# Mutating a minibinder against ribonuclease P protein

The target is the ribonuclease P protein component from Lewinellaceae.

Target sequence: MSFKLHNGERLKSRKEIGRLFSRKSKSATSYPIRAVYGWAGEPRSEFPVQVTFVVPKRRFKRAVDRNRIKRLMREAYRLHKDELALPQVPGDGEQLAVLFMYTGKEEMDFSYLERKMVKVLKGIKG

Starting binder: PEFDMDLDEEMYEWMLDLMEDIMNGGGDDVDGLEDDPDMSPEEYKEYYNEFKANYEEYKRRQRQ

Here is the predicted structure of the unmutated complex.
Amino acid sequence: MSFKLHNGERLKSRKEIGRLFSRKSKSATSYPIRAVYGWAGEPRSEFPVQVTFVVPKRRFKRAVDRNRIKRLMREAYRLHKDELALPQVPGDGEQLAVLFMYTGKEEMDFSYLERKMVKVLKGIKG
Amino acid sequence: PEFDMDLDEEMYEWMLDLMEDIMNGGGDDVDGLEDDPDMSPEEYKEYYNEFKANYEEYKRRQRQ
């Protein structure tokens, strides 16, 4: 089992991120993590899922704090990405785009975030 | 048609802030955000405008 988060698994496209803000997108939530997800308009790598992580500037004013929270979410995803169960193998021209949003009021420890990431991943129904 | 996601005012505002930051070339909210040869600025603006219109509709419903 590979725990590496390859560059092709990273959601970087402004177009695909914009698409996630459409009415067709879904979400899965386990406080303090919310995943907004939907199918990409076209696959942008050979990987079945692309992900990115965001932390609100309104609640966390300092970039160092936001970057630390993003890093913890990314690590939790990297370790547990196999928990994301899709109904079909997304190798048939389909790719899922996922935007993880941190909704917590304060920073949480890694073990807590890890458990919540697993719950969120199990809630993604593709 | 309604959103499949359950959004409240705080989530609408945060998502709008994020979209505006991305539109203005903000880099630190999204890890590794890059310019992309197939990206259309017009398409992104359409997503933004549609989302903003949905938020205005949400606000109107809250007043009723």
């Amino acid at each position: 089992m590979s725990f590496k988060l390859h560059n092709g698994e990273r959601l970087k496209s402004r177009k695909e991120i914009g698409r996630l803000f459409s009415r067709k997108s879904k979400s899965a939530t386990s406080y303090p993590i919310r995943a907004v997800y939907g199918w990409a308009g076209e696959p942008r790598s050979e990987f079945p899922v692309q992900v990115t992580f965001v932390v609100p500037k309104r609640r966390f004013k300092r970039a160092v704090d936001r970057n630390r929270i993003k890093r913890l979410m990314r690590e939790a995803y990297r370790l547990h990405k196999d928990e994301l169960a899709l109904p079909q193998v997304p190798g048939d021209g389909e790719q899922l785009a996922v935007l993880f949003m941190y909704t917590g009021k304060e920073e949480m420890d890694f073990s807590y975030l890890e458990r919540k990431m697993v719950k969120v991943l199990k809630g993604i129904k593709g | 048609p309604e959103f499949d996601m359950d959004l409240d005012e705080e989530m609408y505002e945060w998502m709008l802030d994020l979209m505006e930051d991305i539109m203005n070339g903000g880099g630190d909210d999204v890890d590794g955000l890059e310019d992309d040869p197939d990206m259309s600025p017009e398409e992104y603006k359409e997503y933004y405008n549609e989302f903003k219109a949905n938020y205005e509709e949400y606000k109107r419903r809250q007043r009723q």

All structures here are computed, so read every effect on binding as a prediction rather than a measurement.

## Met39Ile

Problem: The starting binder is our first reference, the design to beat. Its loop residue Met39 rests against target Arg14. Is Met39Ile worth making?

Solution: Probably, yes. A gain in binding is predicted, and this mutant becomes the reference. Ile39 touches both Arg14 and Lys15 of the target, so its branched shape may fit their aliphatic stems better.

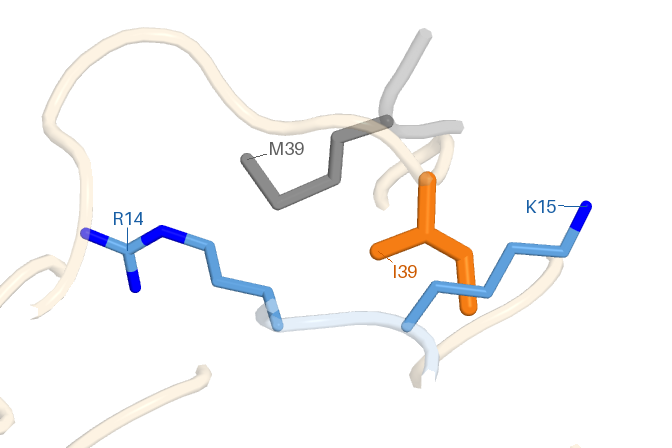
Met39Ile is shown with the old side chain in gray, the new one in orange, and target Arg14 and Lys15 in blue. Throughout, dashed lines are the polar contacts of just the one model drawn; the text follows the consensus of the predictions, so the two can differ.

## Pro1Glu, Trp14Gly and Asp38Tyr

Problem: Binder Pro1 grazes target Arg23. Trp14, in the first helix, covers target Val54 to Pro56 and Met101 to Thr103, while loop residue Asp38 bonds to target Ser13 and Arg44. How would Pro1Glu, Trp14Gly and Asp38Tyr change engagement?

Solution: They greatly weaken predicted engagement, so the reference stays. All three new residues make only glancing contact. Lost hydrophobic cover and lost polar bonds may both contribute.

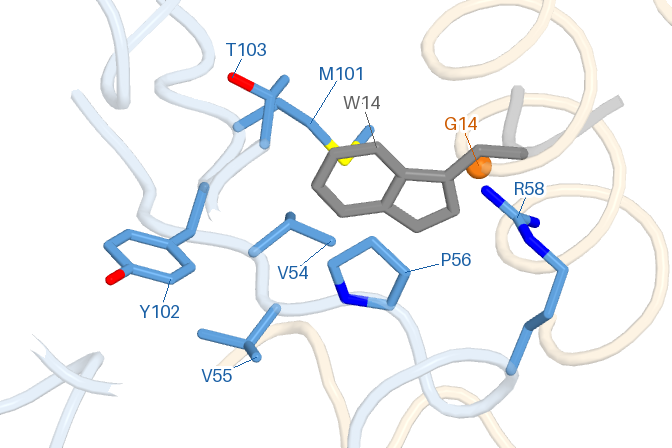
Trp14Gly is shown near target Pro56, Arg58 and Met101.

## Glu34Asp

Problem: Binder loop residue Glu34 lies against target Lys12 and pairs with its backbone. True or false: with Glu34Asp, predicted binding falls below the reference.

Solution: False; it is predicted to be about equal, and the mutation is not kept. Asp34 has no lasting target contact, but new salt bridges, such as binder Asp31 to target Arg10, may compensate.

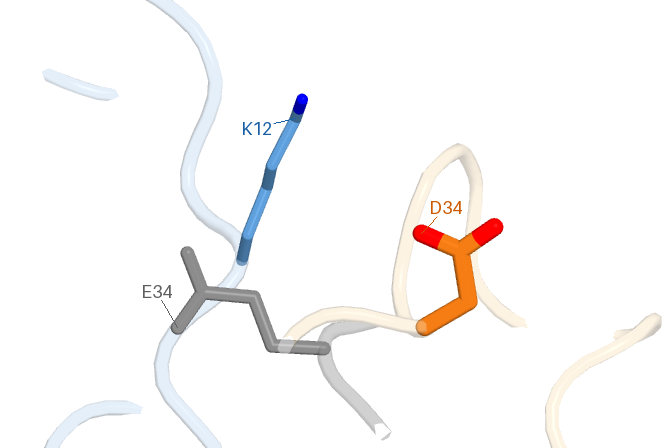
Glu34Asp is shown beside target Lys12.

## Leu7Phe, Met11Glu and Arg63Ala

Problem: Binder loop residue Leu7 grazes target Arg34, helical Met11 touches target Arg34 and Met101, and Arg63 in the second helix has no steady partner. What is the expected effect of Leu7Phe, Met11Glu and Arg63Ala?

Solution: Little change is expected, and the reference stays. Phe7 meets target Arg34 and Val36, Glu11 forms a salt bridge with that arginine, and Ala63 remains uninvolved. These gains may merely offset the lost methionine packing.

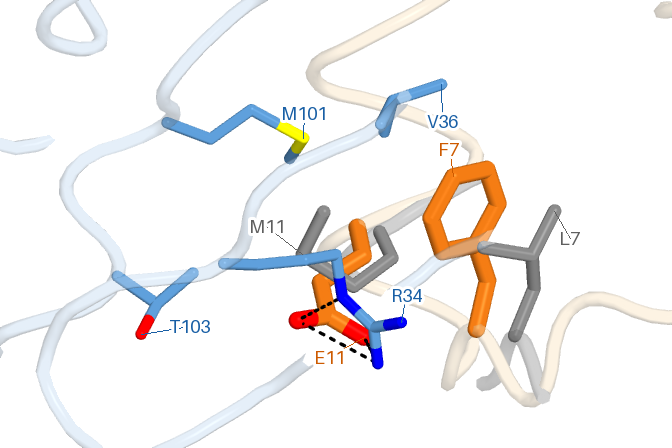
Met11Glu and Leu7Phe are shown with target Arg34, Val36, Met101 and Thr103.

## Asp29Gln

Problem: Binder loop residue Asp29 touches target Lys57, and its backbone hydrogen-bonds to target Lys70. Is Asp29Gln worthwhile?

Solution: Probably, yes. Binding is predicted to improve, giving a new reference. Gln29 lies along target Pro56 and Lys57 and bonds to the backbone of target Val55 and Lys57. Binder Asp31 also gains backbone bonds with target Thr52 and Phe53, suggesting that the loop docks better along this strand.

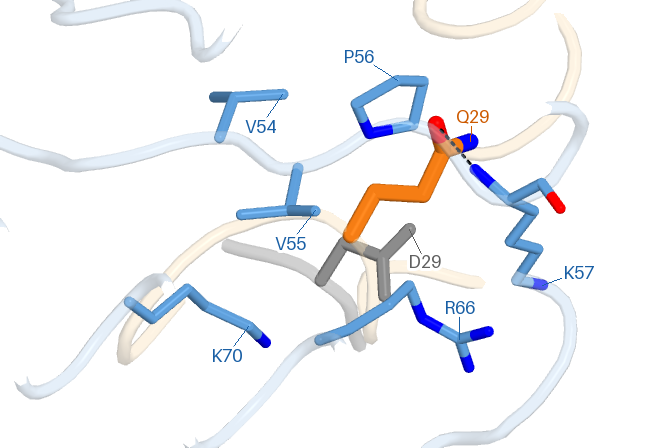
Asp29Gln is shown with target Val55, Pro56, Lys57 and Lys70.

## Pro1Gln, Leu33Glu and Glu43Tyr

Problem: Binder Pro1 has no steady partner, loop residue Leu33 leans on target Arg14, and Glu43 in the second helix pairs with target Lys15. How would Pro1Gln, Leu33Glu and Glu43Tyr alter engagement?

Solution: Modelled engagement drops sharply, and the reference stands. Yet Gln1 reaches target Arg23, Glu33 forms a salt bridge with target Arg14, and Tyr43 touches target Lys15 and Gly18. The contacts alone do not explain so large a loss.

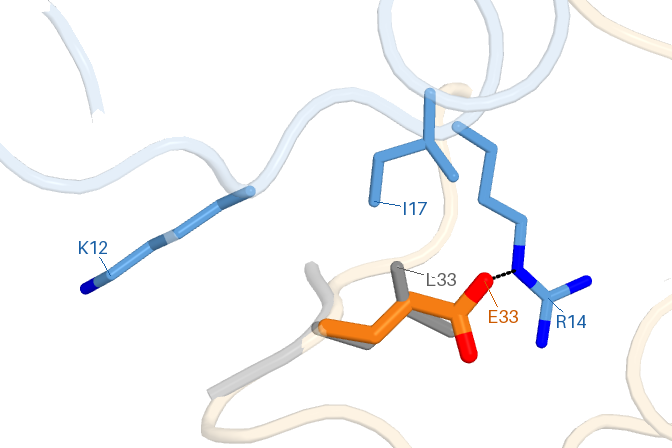
Leu33Glu is shown with target Lys12, Arg14 and Ile17.

## Trp14Leu

Problem: The binder's helical Trp14 now covers target Pro56, Arg58 and Met101 to Thr103. True or false: Trp14Leu lowers predicted binding.

Solution: False; predicted binding improves, and the mutation is carried forward. Leu14 still touches target Pro56, Arg58 and Met101, while binder Glu10 settles against target Arg59. A smaller hydrophobic side chain may fit this patch more comfortably.

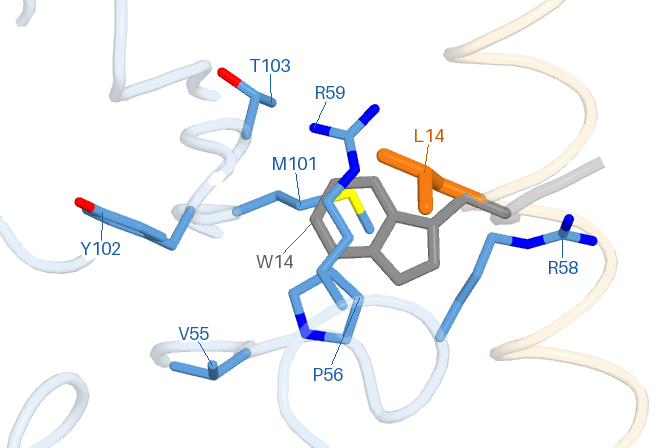
Trp14Leu is shown with target Pro56, Arg58, Arg59 and Met101.

## Leu33Ile

Problem: Binder Leu33 sits against target Arg14. In short, what should Leu33Ile do to binding?

Solution: No appreciable effect is expected, so leucine stays. Ile33 keeps target Arg14 and adds target Ile17; the two similarly sized hydrophobic residues seem interchangeable here.

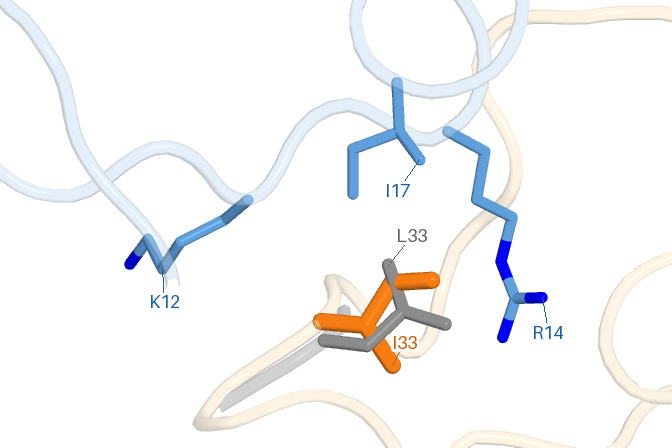
Leu33Ile is shown with target Lys12, Arg14 and Ile17.

## Gln29Asn, Asn54Tyr and Tyr58Phe

Problem: Binder Gln29 holds target Val55 to Lys57. In the second helix, Asn54 hydrogen-bonds to target Arg23 and Tyr58 has no steady partner. Are Gln29Asn, Asn54Tyr and Tyr58Phe worth making?

Solution: Probably not; binding is predicted to fall, and the reference stays. Tyr54 retains the bond to target Arg23 and Phe58 remains uninvolved, but Asn29 only touches target Lys57. Its lost backbone bonds are a plausible cause, though no mutation is isolated.

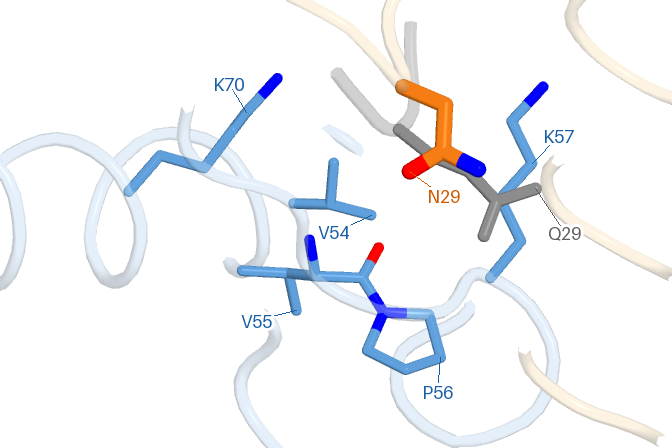
Gln29Asn is shown with target Val55, Pro56 and Lys57.

## Leu33Asp

Problem: Binder Leu33 contacts the positively charged target Arg14. How would Leu33Asp change engagement?

Solution: It weakens predicted engagement and is dropped. Asp33 leaves the arginine and only brushes target Lys12. Nonpolar contact with the arginine's stem probably matters more here than an opposite charge.

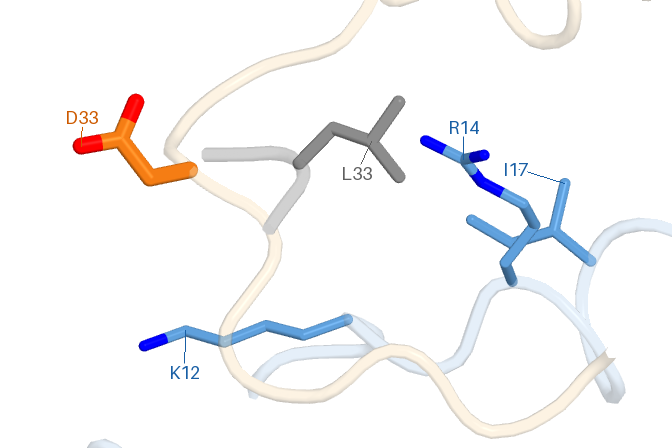
Leu33Asp is shown with target Lys12, Arg14 and Ile17.

## Asp4Pro, Gly26Asn and Pro37Gly

Problem: In the binder's loops, Asp4 touches target Lys26, Gly26 grazes target Arg14, and Pro37 has no steady partner. True or false: Asp4Pro, Gly26Asn and Pro37Gly together reduce predicted binding.

Solution: False; this mutant is predicted to bind better and becomes the reference. Pro4 meets target Arg23, Asn26 brushes target Lys57, and Gly37 stays uninvolved. Binder Phe3 shifts onto target Ser25, Lys26 and Val36, partly replacing binder Met5. That rearrangement may help, but no single mutation can take the credit.

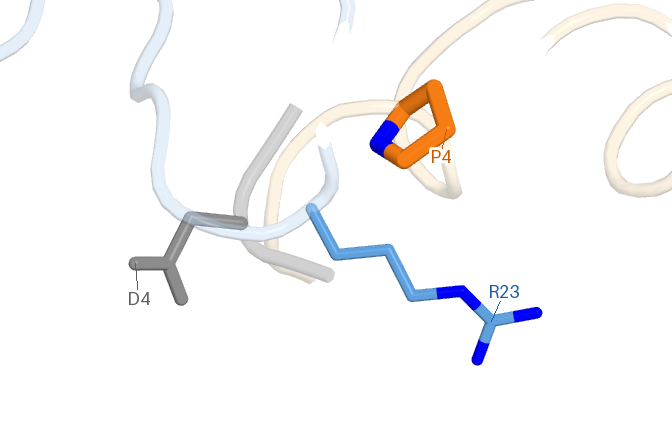
Asp4Pro is shown near target Arg23, with the old binder overlaid on the new pose.

## Leu7Phe

Problem: Binder Leu7 now rests on target Arg34. What effect is expected from Leu7Phe alone?

Solution: It is expected to diminish binding and is not kept. Phe7 again touches target Arg34 and Val36, but binder Phe3 loses target Phe21, Ser22 and Ser25. The added ring may disturb the repositioned Phe3, which could explain why the earlier mutant containing Phe7 showed no net cost.

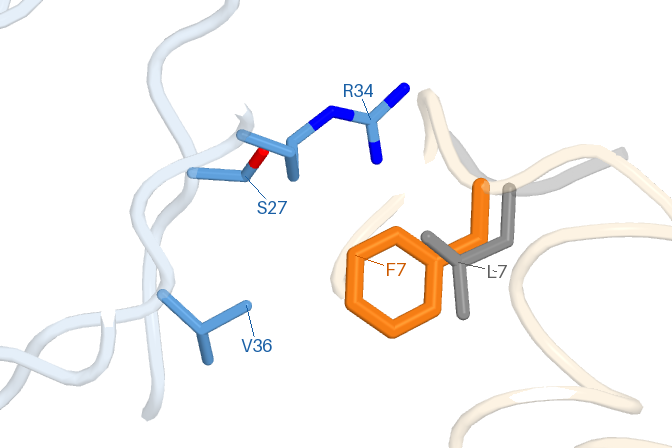
Leu7Phe is shown with target Ser27, Arg34 and Val36.

## Val30Trp

Problem: Binder loop residue Val30 sits on Thr52 and Val54 of a target strand. Is Val30Trp worth it?

Solution: Probably not; binding is predicted to fall steeply, so valine stays. Trp30 additionally reaches target Ile17, Phe21 and Leu99, but binder Leu18 loses target Phe21 and binder Asp21 loses its packing against target Lys57. The bulky ring probably crowds the first helix.

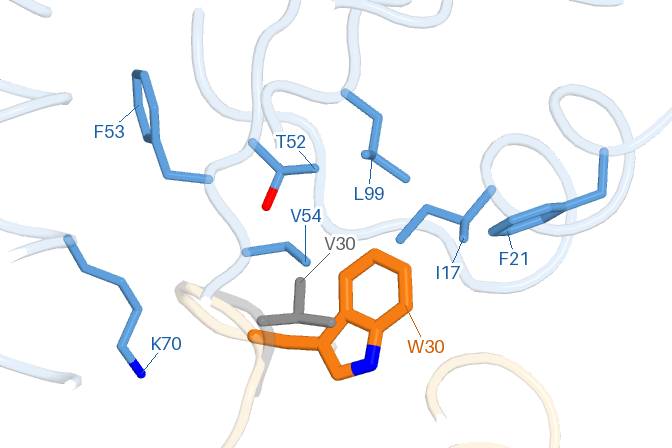
Val30Trp is shown with target Ile17, Phe21, Thr52, Val54 and Leu99.

## Leu33Ser

Problem: Binder Leu33 still lies against target Arg14. How would Leu33Ser affect engagement?

Solution: Computed engagement is far weaker, and the reference stands. Ser33 only skims target Lys12, Arg14 and Ile17, and binder Phe3 loses contacts too. Serine seems too small and polar to replace leucine's packing.

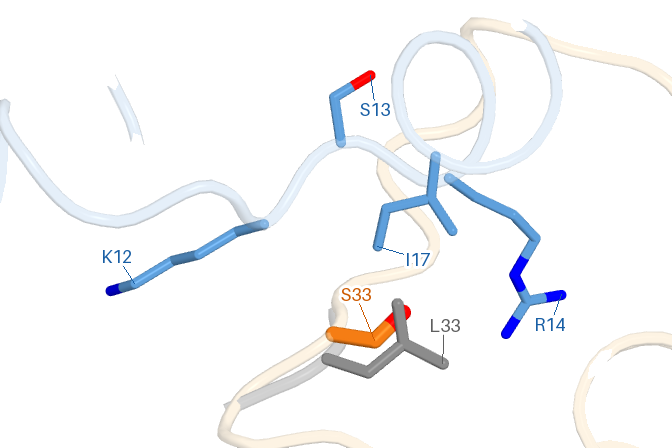
Leu33Ser is shown with target Lys12, Ser13, Arg14 and Ile17.

## Phe3Pro

Problem: Phe3, in the binder's opening loop, nestles among target Phe21, Ser22, Ser25, Lys26 and Val36. True or false: with Phe3Pro, predicted binding falls below the reference.

Solution: True, weaker binding is predicted, and phenylalanine stays. Pro3 makes no lasting contact, and binder Asp6 and Leu7 lose side-chain interactions with target Arg34. The aromatic ring probably anchors this loop.

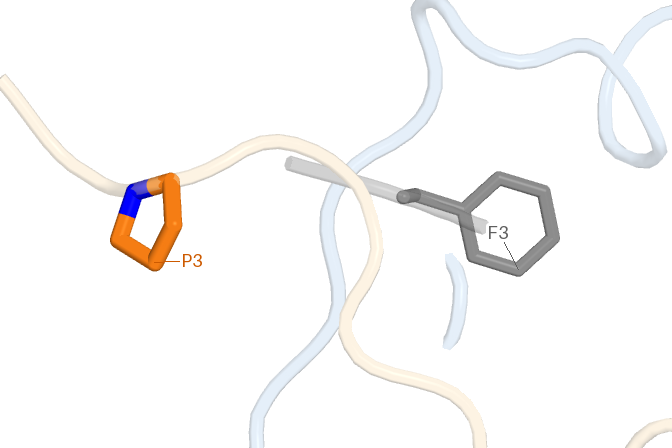
Phe3Pro is shown with the old binder overlaid on the new pose and no target residue near enough to draw.

## Phe3Thr, Glu10Trp and Gln29Asp

Problem: Binder Phe3 occupies that same patch, helical Glu10 forms salt bridges with target Arg59 and Lys105, and Gln29 bonds to target Val55 and Lys57. What is expected from Phe3Thr, Glu10Trp and Gln29Asp?

Solution: Binding is expected to diminish greatly, so none is kept. Thr3 only grazes target Arg23, Trp10 touches target Arg59 without either salt bridge, and Asp29 trades its backbone bonds for a salt bridge with target Lys57. Each loss may contribute.

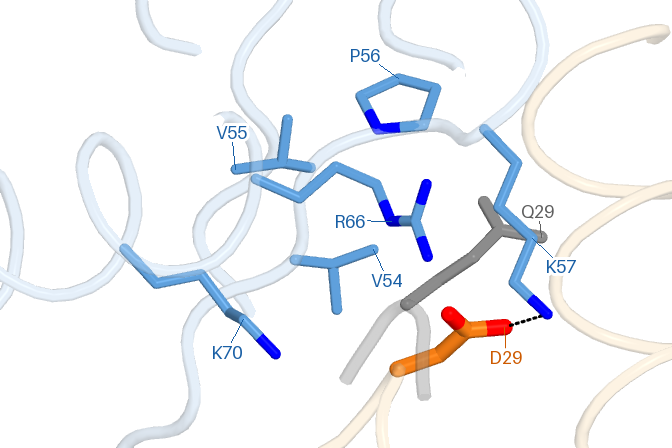
Gln29Asp is shown with target Val55, Pro56 and Lys57.

## The final design

The best design carries Asp4Pro, Trp14Leu, Gly26Asn, Asp29Gln, Pro37Gly and Met39Ile. Its interface is modelled with confidence, and it is predicted to bind far better than the starting binder.

Final sequence: PEFPMDLDEEMYELMLDLMEDIMNGNGDQVDGLEDDGDISPEEYKEYYNEFKANYEEYKRRQRQ

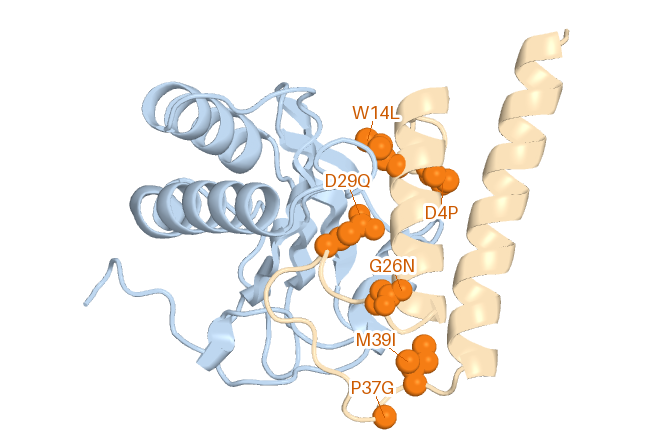
The whole complex shows the target in pale blue and the binder in pale orange, with changed side chains as orange spheres.

## What this target wants

The predictions favor an acidic binder with well-sized hydrophobic contacts. Binder Asp6, Glu10, Glu13, Asp17, Asp21, Asp28, Asp31 and Asp38 are among those pairing with the target's arginines and lysines, while binder Met15, Leu18, Met19 and Phe51 surround target Phe21. Most of these positions are untested by mutation.

Among tested binder positions, the predictions favor an aromatic ring at 3, leucine over tryptophan at 14, and glutamine at 29 to bond with the target backbone. They also favor compact valine at 30, with leucine or isoleucine at 33 and isoleucine at 39 against target Arg14.

They argue against proline at 3, tryptophan at 30, small polar or acidic residues at 33, and phenylalanine at 7 once binder Phe3 has shifted. Glycine at 14 is suspect, though never tried alone. An extra contact or salt bridge seems to offer little when it displaces packing that already fits.